The target is a DUF1090 domain-containing protein from Enterobacterales.

Target sequence: MKSIKKLSLIPLVLALTAGYSTMASAYENCNAKRAALENQIRIAQQYGNINKVNSLKRALANVNAYCVDNNNSGNVTQSLEKKVQKLEEKLADKKSDVAEVKADLNKAKAKGDAKKVAKYQAKLAEKQAEVQAVQQELKAARAELAASKR

Starting binder sequence: SEKEKRRKRDARVIEMVRKKYLKILAKIAEAEDLTSKLLKKKIKEVEKYYKKIAKKYDLSPPAKFEHDIQTLLVKNFLELMLMEVEKEEKENQ

Computed backbone of the complex, before any changes:
Amino acid sequence: MKSIKKLSLIPLVLALTAGYSTMASAYENCNAKRAALENQIRIAQQYGNINKVNSLKRALANVNAYCVDNNNSGNVTQSLEKKVQKLEEKLADKKSDVAEVKADLNKAKAKGDAKKVAKYQAKLAEKQAEVQAVQQELKAARAELAASKR
Amino acid sequence: SEKEKRRKRDARVIEMVRKKYLKILAKIAEAEDLTSKLLKKKIKEVEKYYKKIAKKYDLSPPAKFEHDIQTLLVKNFLELMLMEVEKEEKENQ
């Protein structure tokens, strides 16, 4: 088998054997795809096949454009880090709300004000539910961030 | 979720495509006497398989890109080999 088989097959196999992920950030092996196309262009140039060279250069341009637009896996991680940070801030705010309502409830209990006790008990349950919702959101965001780093 | 299920389904399809193309390449790598007839047969096989998969599955944009680029890489490899083999066959006549 000729030099074309040896020179082209290795980059092609690498481009094909790279795993495909179902995640939006999973356009892995753009470098492998680019290298395989560049190798095919070089061989087509050696043959003087101008039509094939032009076709492959267009394909390379499409891969480069697609990979630039979607090779922001580091930017996705940075975006997820910012999302986790915002949710951590929101969680702290919601926990502060719970603490404020607990203080109001304790004051109402000390005064024996049954109407205010009932009011603040309902508000406490509402604020605790808000904390739980943000905790679930944060857990999911942290899982997404961990997946983006693998 | 429906989005996650579609992503998993698309991943299985792309793995199936990858395996098919690796088998085609293995046949080429194993061939001692690579002929233009064999290469033309494999190119048609790639074209037919691409159309089959594209018709059967509504692939999401990332999976469609992967399907297209894998097919293009394999088809162009076979076409470049065909050019070399056809040139050699002409010179030996």
């Amino acid at each position: 088998m000729k030099s074309i088989k040896k020179l082209s097959l290795i980059p092609l196999v690498l481009a094909l054997t790279a795993g495909y992920s179902t995640m939006a950030s999973a356009y892995e092996n753009c470098n492998a795809k680019r290298a395989a196309l560049e190798n095919q262009i070089r061989i087509a140039q050696q043959y003087g096949n101008i039509n094939k060279v032009n076709s492959l250069k267009r394909a390379l341009a499409n891969v480069n454009a697609y990979c630039v637009d979607n090779n922001n896996s580091g930017n996705v991680t940075q975006s997820l880090e910012k999302k986790v940070q915002k949710l951590e801030e929101k969680l702290a705010d919601k926990k502060s709300d719970v603490a404020e309502v607990k203080a109001d409830l304790n004051k109402a209990k000390a005064k024996g004000d049954a109407k205010k006790v009932a009011k603040y008990q309902a508000k406490l349950a509402e604020k605790q539910a808000e904390v739980q919702a943000v905790q679930q959101e944060l857990k999911a965001a942290r899982a997404e961030l961990a997946a983006s780093k693998r | 979720s429906e989005k996650e299920k579609r992503r998993k389904r698309d991943a299985r399809v792309i793995e199936m495509v990858r395996k098919k193309y690796l088998k085609i390449l293995a046949k080429i790598a194993e061939a001692e006497d690579l002929t233009s007839k064999l290469l033309k047969k494999k190119i048609k096989e790639v074209e037919k398989y691409y159309k089959k998969i594209a018709k059967k599955y509504d692939l999401s944009p990332p999976a469609k890109f992967e399907h297209d680029i894998q097919t293009l890489l394999v088809k162009n490899f076979l076409e470049l080999m065909l050019m070399e083999v056809e040139k050699e066959e002409k010179e030996n006549q």

All structures and effects on binding described here are computed estimates, not measured results.

The first mutant combines p.Ala63Pro and p.Ile69Thr in the binder's third helix. Ala63 grazes target Tyr20, while Ile69 rests against target Lys33 and Val63. Relative to the starting design, which serves as the reference, predicted binding is reduced. The binder docks differently, and Thr69 keeps only Lys33. Either lost hydrophobic contact or proline's strain on the helix could be responsible.

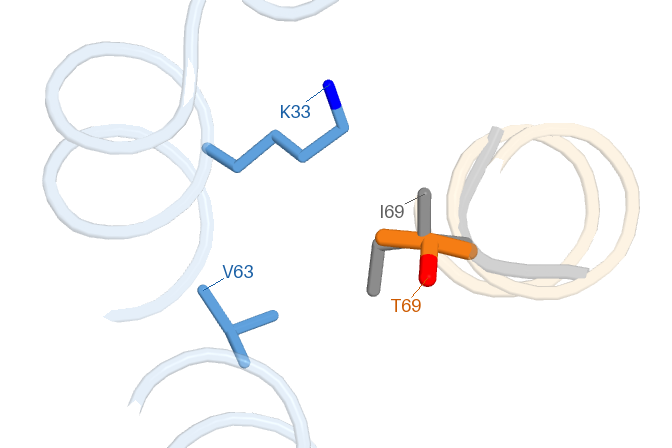
p.Ile69Thr near target Lys33 and Val63, with the old binder overlaid on the new pose (old side chain gray, new orange, target residues blue). Here and below, any dashes link polar atoms that lie close in one sampled model; a bond that most other predictions lack is treated as absent in the text.

In the same helix, p.Phe77Tyr and p.Glu84Trp replace a ring lying against target Lys5, Ser8, Leu9 and Leu12 and a glutamate that touches target Ile4 and hydrogen-bonds to Tyr47. Predicted binding is essentially unchanged. Tyr77 keeps both leucines and bonds to the target's Leu7 backbone, while Trp84 leans on Tyr47. Lost bonds between the binder's first helix and target Lys5 may offset the gains.

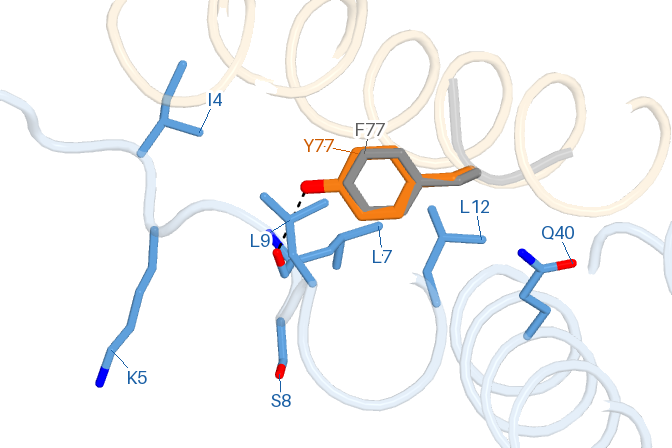
p.Phe77Tyr beside target Leu7, Leu9 and Leu12.

Next come p.Lys8Tyr, at a first-helix position with no lasting target contact, and p.Leu80Val, where leucine meets target Gln40 and Ala44. The mutant is predicted to bind about as well as the reference. Tyr8 stays clear, and Val80 touches target Tyr47 and Lys52 instead, so a smaller hydrophobic residue seems acceptable.

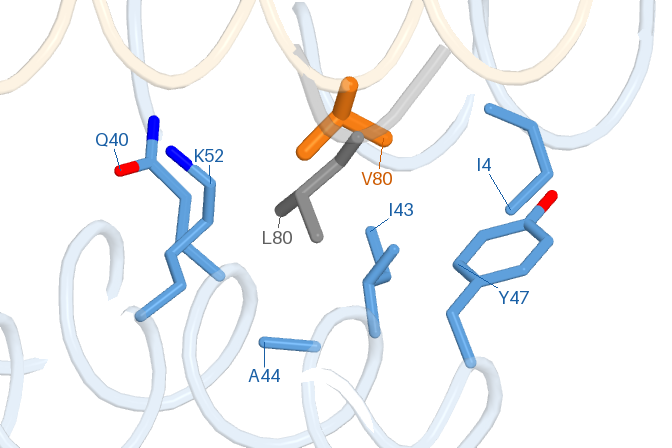
p.Leu80Val among target Gln40, Ala44, Tyr47 and Lys52.

The mutations p.Gln70Leu and p.Leu73Glu lie midway along the third helix. Gln70 touches target Leu16; Leu73 sits among target Leu12, Ala36 and Leu37, with a backbone hydrogen bond to Gln40. The pair is expected to reduce affinity sharply. No reliable binding arrangement emerges, plausibly because burying a carboxylate among nonpolar side chains is costly.

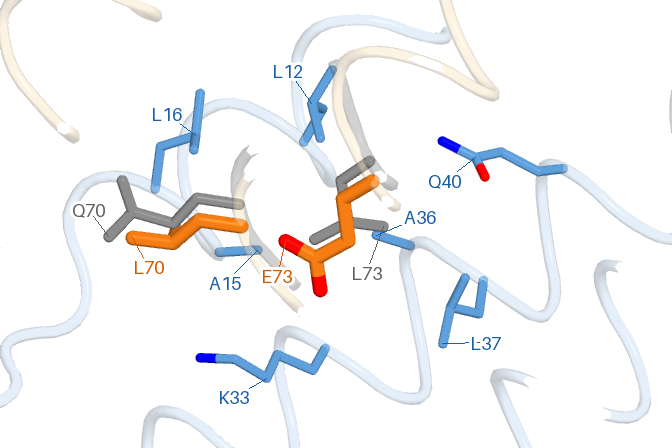
p.Leu73Glu and p.Gln70Leu near target Leu12, Leu16, Ala36 and Leu37.

Now p.Gln70Leu, again facing target Leu16, is paired with p.Asn76Ser, where asparagine hydrogen-bonds to target Lys52 and touches Leu56. Predicted binding is improved, and this mutant becomes the reference. As the binder shifts, Leu70 retains Leu16 and Ser76 bonds to target Gln40. Leucine probably suits its nonpolar neighbor better than glutamine does, though the two contributions are not separated. The result also points to Glu73 as the previous mutant's problem.

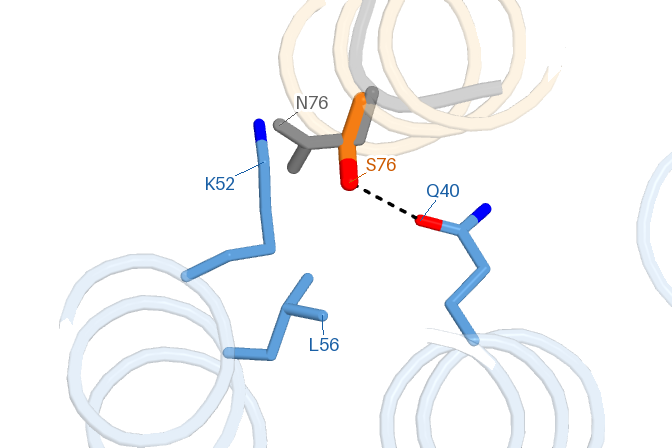
p.Asn76Ser with target Gln40, Lys52 and Leu56.

With p.Ala63Val and p.Ile69Gly, the binder gives up the alanine skimming target Tyr20 and the isoleucine covering target Lys33 and Val63. This mutant is predicted to bind worse. Neither replacement holds a contact, and binder Phe65 loses target Asn62 and Val63. Glycine likely leaves a gap and loosens the helix.

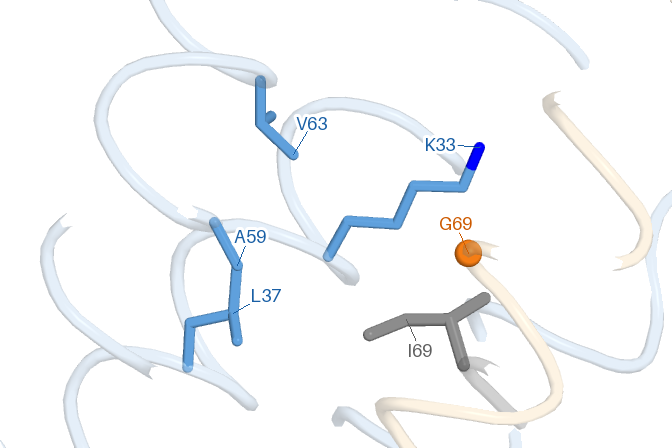
p.Ile69Gly facing target Lys33 and Val63.

The following mutant carries p.Arg18Lys and p.Leu73Gly. Arg18, in the first helix, hydrogen-bonds to the target backbone at Ala15, Leu16 and Ala18; Leu73 now contacts target Lys33, Ala36 and Leu37. Predicted binding is greatly reduced. The complex has no dependable pose. Removing the central leucine is a likely cause, although lysine may also fail to reproduce arginine's bonds.

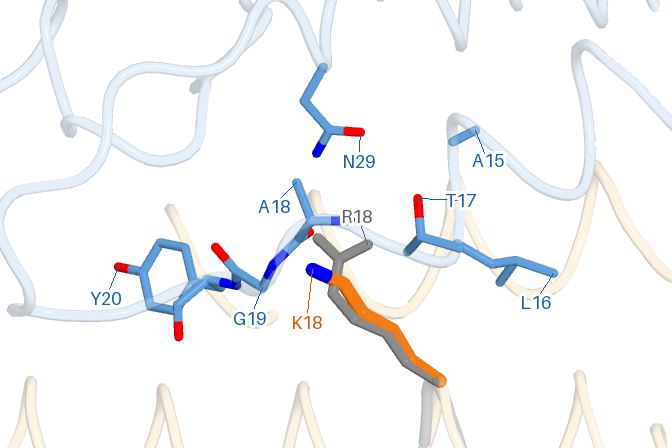
p.Arg18Lys overlaid on the reference pose near target Ala15, Leu16 and Ala18.

Two leucines change in p.Leu22Trp and p.Leu80Glu: the former, in the first helix, touches target Leu16 and Thr17, and the latter target Gln40, Ile43 and Ala44. Together they are expected to reduce affinity severely. Trp22 keeps Leu16, and Glu80 forms a salt bridge with target Lys52 but leaves Gln40 and Ala44. The ion pair apparently cannot repay the lost packing, though tryptophan's bulk may contribute.

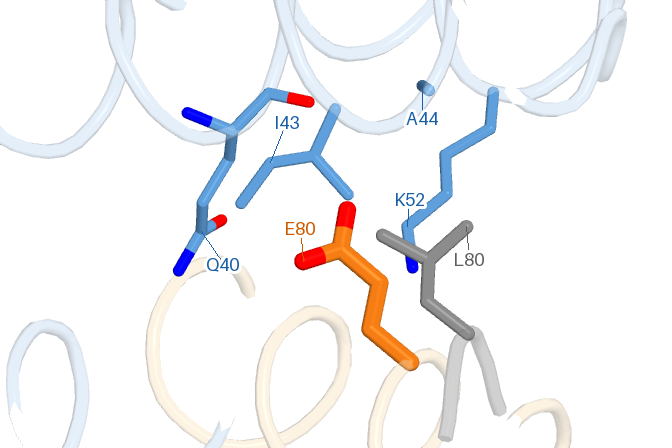
p.Leu80Glu with target Gln40, Ile43, Ala44 and Lys52.

In p.Lys64Tyr and p.Ser76Thr, a third-helix lysine with no target partner changes alongside the serine bonded to target Gln40. No clear change in affinity is predicted. Tyr64 finds no partner either, while Thr76 trades the hydrogen bond for packing against Gln40 and target Leu56, suggesting that the bond is replaceable.

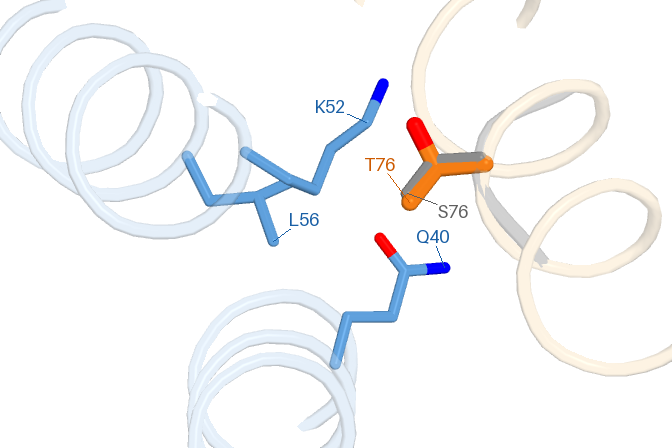
p.Ser76Thr near target Gln40 and Leu56, with the old binder overlaid on the new pose.

The pair p.Ile69Met and p.Leu73Arg alters neighbors that share target Lys33, with Ile69 also touching target Val63 and Leu73 touching Ala36 and Leu37. Here predicted binding is reduced. Met69 preserves its contacts; Arg73 forms a salt bridge with target Glu28 but loses Leu37, and the binder shifts. Charge again seems a poor substitute for leucine, though arginine's long stem retains some packing.

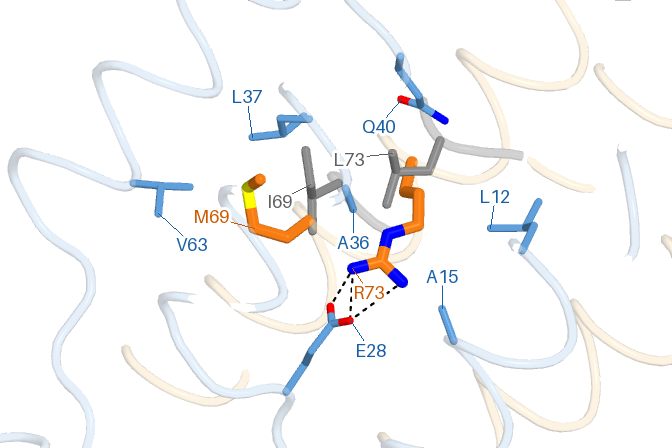
p.Leu73Arg and p.Ile69Met near target Glu28, Ala36, Leu37 and Val63.

Toward the binder's two ends, p.Arg7Leu replaces a residue with no stable target contact and p.Glu88Gln one that only brushes target Met1 and Lys2. The mutant is expected to match the reference in affinity. Neither new side chain engages the target, as fits peripheral positions.

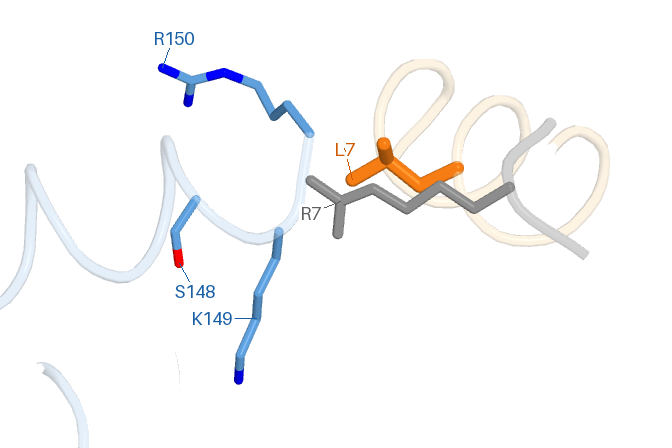
p.Arg7Leu with target Ser148, Lys149 and Arg150.

Next, p.Leu72Phe enlarges a third-helix residue touching target Ala59, while p.Ser76Asn restores asparagine in place of the serine bonded to target Gln40. Predicted binding stays about level. Phe72 reaches target Leu37 and Leu56 as well, and Asn76 regains its bond to target Lys52. This hints that Leu70 drove the earlier gain, although Phe72 could be compensating.

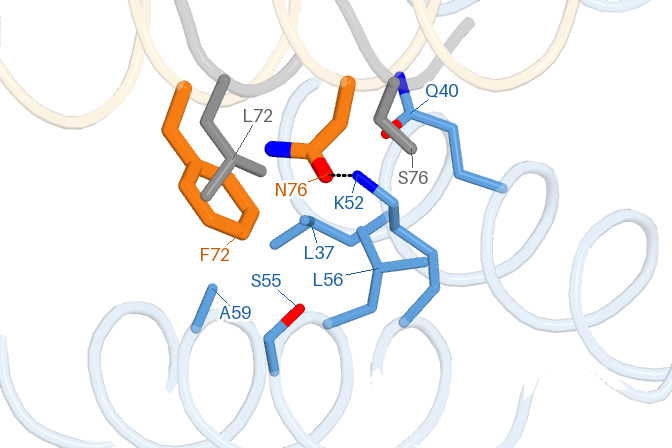
p.Leu72Phe and p.Ser76Asn near target Leu37, Lys52, Leu56 and Ala59.

The mutation p.Ala54Leu, in the second helix and out of contact, accompanies p.Glu84Leu, which removes the glutamate touching target Ile4 and bonded to Tyr47. Expected affinity is much the same. Leu54 remains uninvolved and Leu84 lies against Tyr47, so that hydrogen bond appears dispensable.

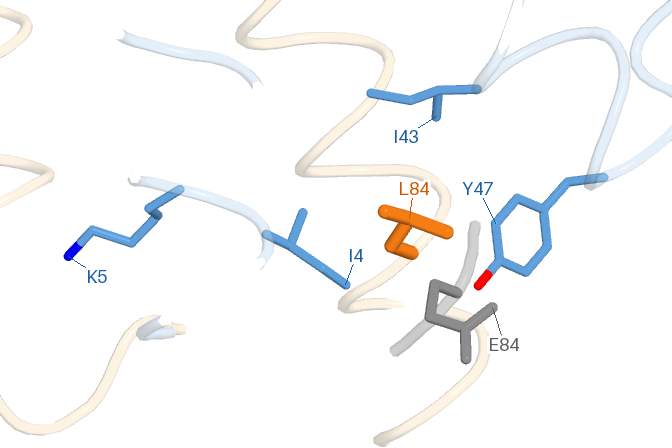
p.Glu84Leu beside target Ile4 and Tyr47.

With p.Ile69Val and p.Phe77Trp, the side chain on target Lys33 and Val63 shrinks, while the ring on target Ser8, Leu9 and Leu12 grows. Predicted binding is unchanged. Val69 keeps both partners, and Trp77 covers target Leu7, Leu9 and Leu12. Both sites seem to accept some size variation while their hydrophobic character is preserved.

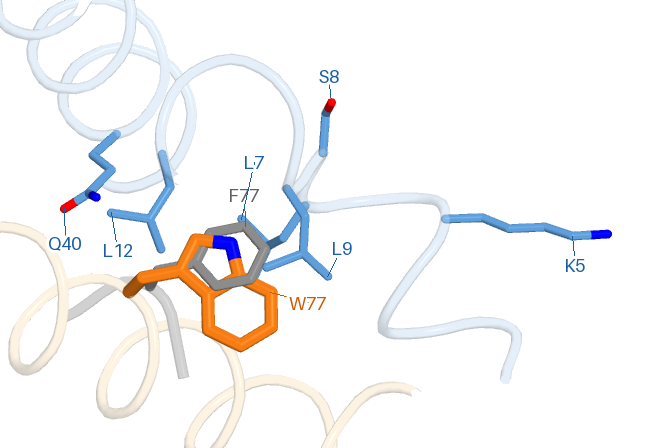
p.Phe77Trp against target Leu7, Leu9 and Leu12.

Late in the third helix, p.Met81Gln and p.Met83Glu replace a methionine lacking steady contact and another resting on target Tyr47 and Asn49. The combination is expected to enhance affinity and becomes the reference, retaining Leu70 and Ser76. Gln81 hydrogen-bonds to the target backbone at Lys5 and Leu7, Glu83 bonds to Asn49, and binder Ile28 and Ala29 gain backbone bonds to target Lys6. Glutamine's amide may help anchor this target loop by satisfying exposed backbone groups.

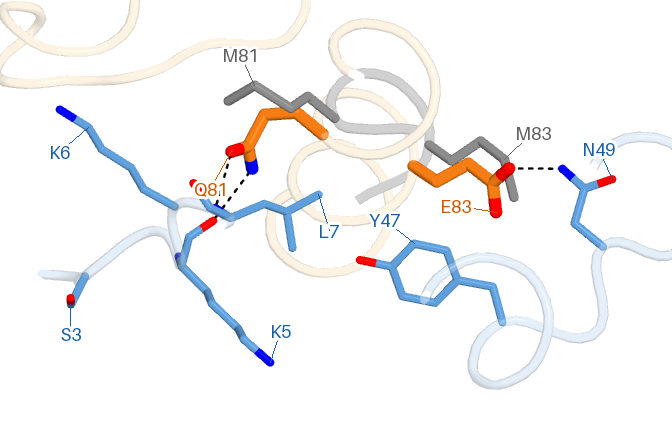
p.Met81Gln and p.Met83Glu with target Lys5, Leu7, Tyr47 and Asn49.

Both p.Leu80Gly and p.Glu83Asp shorten side chains, one lying on target Gln40, Ile43 and Ala44, the other on target Tyr47 and Asn49. The mutant is predicted to bind far worse. Gly80 and Asp83 hardly reach the target, and the bonds from binder Ile28 and Ala29 to target Lys6 disappear. Losing hydrophobic bulk at position 80 is a plausible cause, though aspartate's shorter reach may add to it.

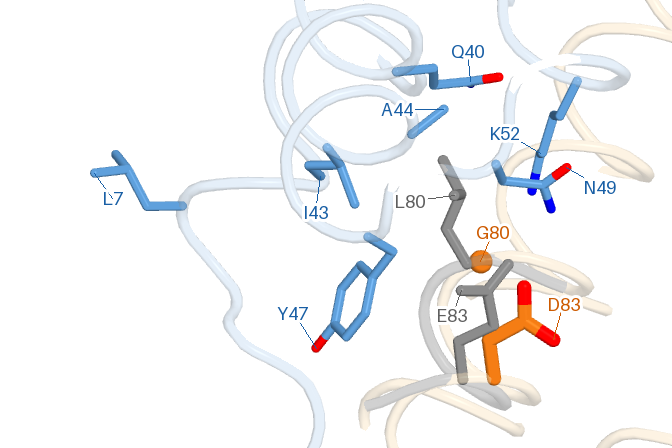
p.Leu80Gly and p.Glu83Asp near target Gln40, Ile43, Ala44 and Asn49.

The mutations p.Glu83Met and p.Glu84Ala remove glutamates hydrogen-bonded to target Asn49 and Tyr47, respectively. Predicted binding holds steady. Met83 still touches both residues and Ala84 touches Tyr47. Neither bond seems essential, which suggests that Gln81 supplied most of the preceding gain.

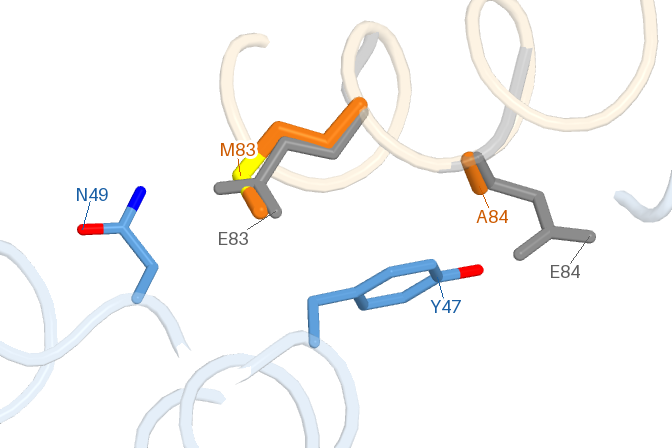
p.Glu83Met and p.Glu84Ala beside target Tyr47 and Asn49, with the old binder overlaid on the new pose.

The best design carries p.Gln70Leu, p.Asn76Ser, p.Met81Gln and p.Met83Glu. It is predicted to bind far better than the starting design, with a confidently modelled interface.

Final binder sequence: SEKEKRRKRDARVIEMVRKKYLKILAKIAEAEDLTSKLLKKKIKEVEKYYKKIAKKYDLSPPAKFEHDILTLLVKSFLELQLEEVEKEEKENQ

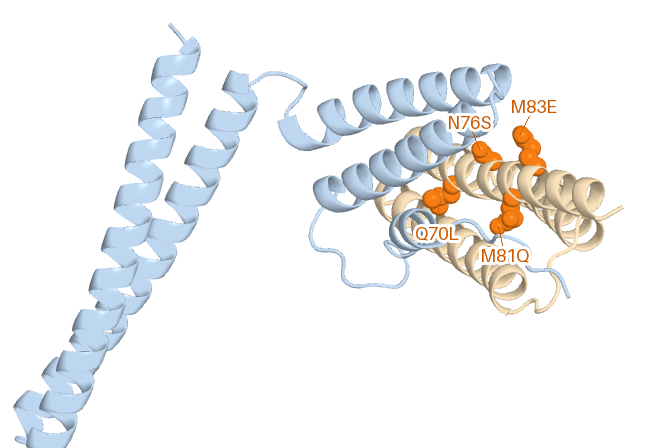
The final complex, with the target pale blue, the binder pale orange and side chains differing from the start as orange spheres.

For this target, the predictions favor a hydrophobic face along the binder's third helix: isoleucine or valine at 69 against target Lys33 and Val63, leucine at 70 against Leu16, leucine at 73 against Ala36 and Leu37, an aromatic ring at 77 over Leu9 and Leu12, and leucine or valine at 80 near Gln40 to Tyr47. They also favor glutamine at 81 to bond with the target's N-terminal backbone, while the binder's first helix adds packing on target Leu9 to Tyr20. Binder positions 76, 83 and 84 accept varied side chains. Although mutations were always tested in pairs, the predictions argue against glycine at 69, 73 or 80, threonine at 69, and charge at 73 or 80, even where a salt bridge can form.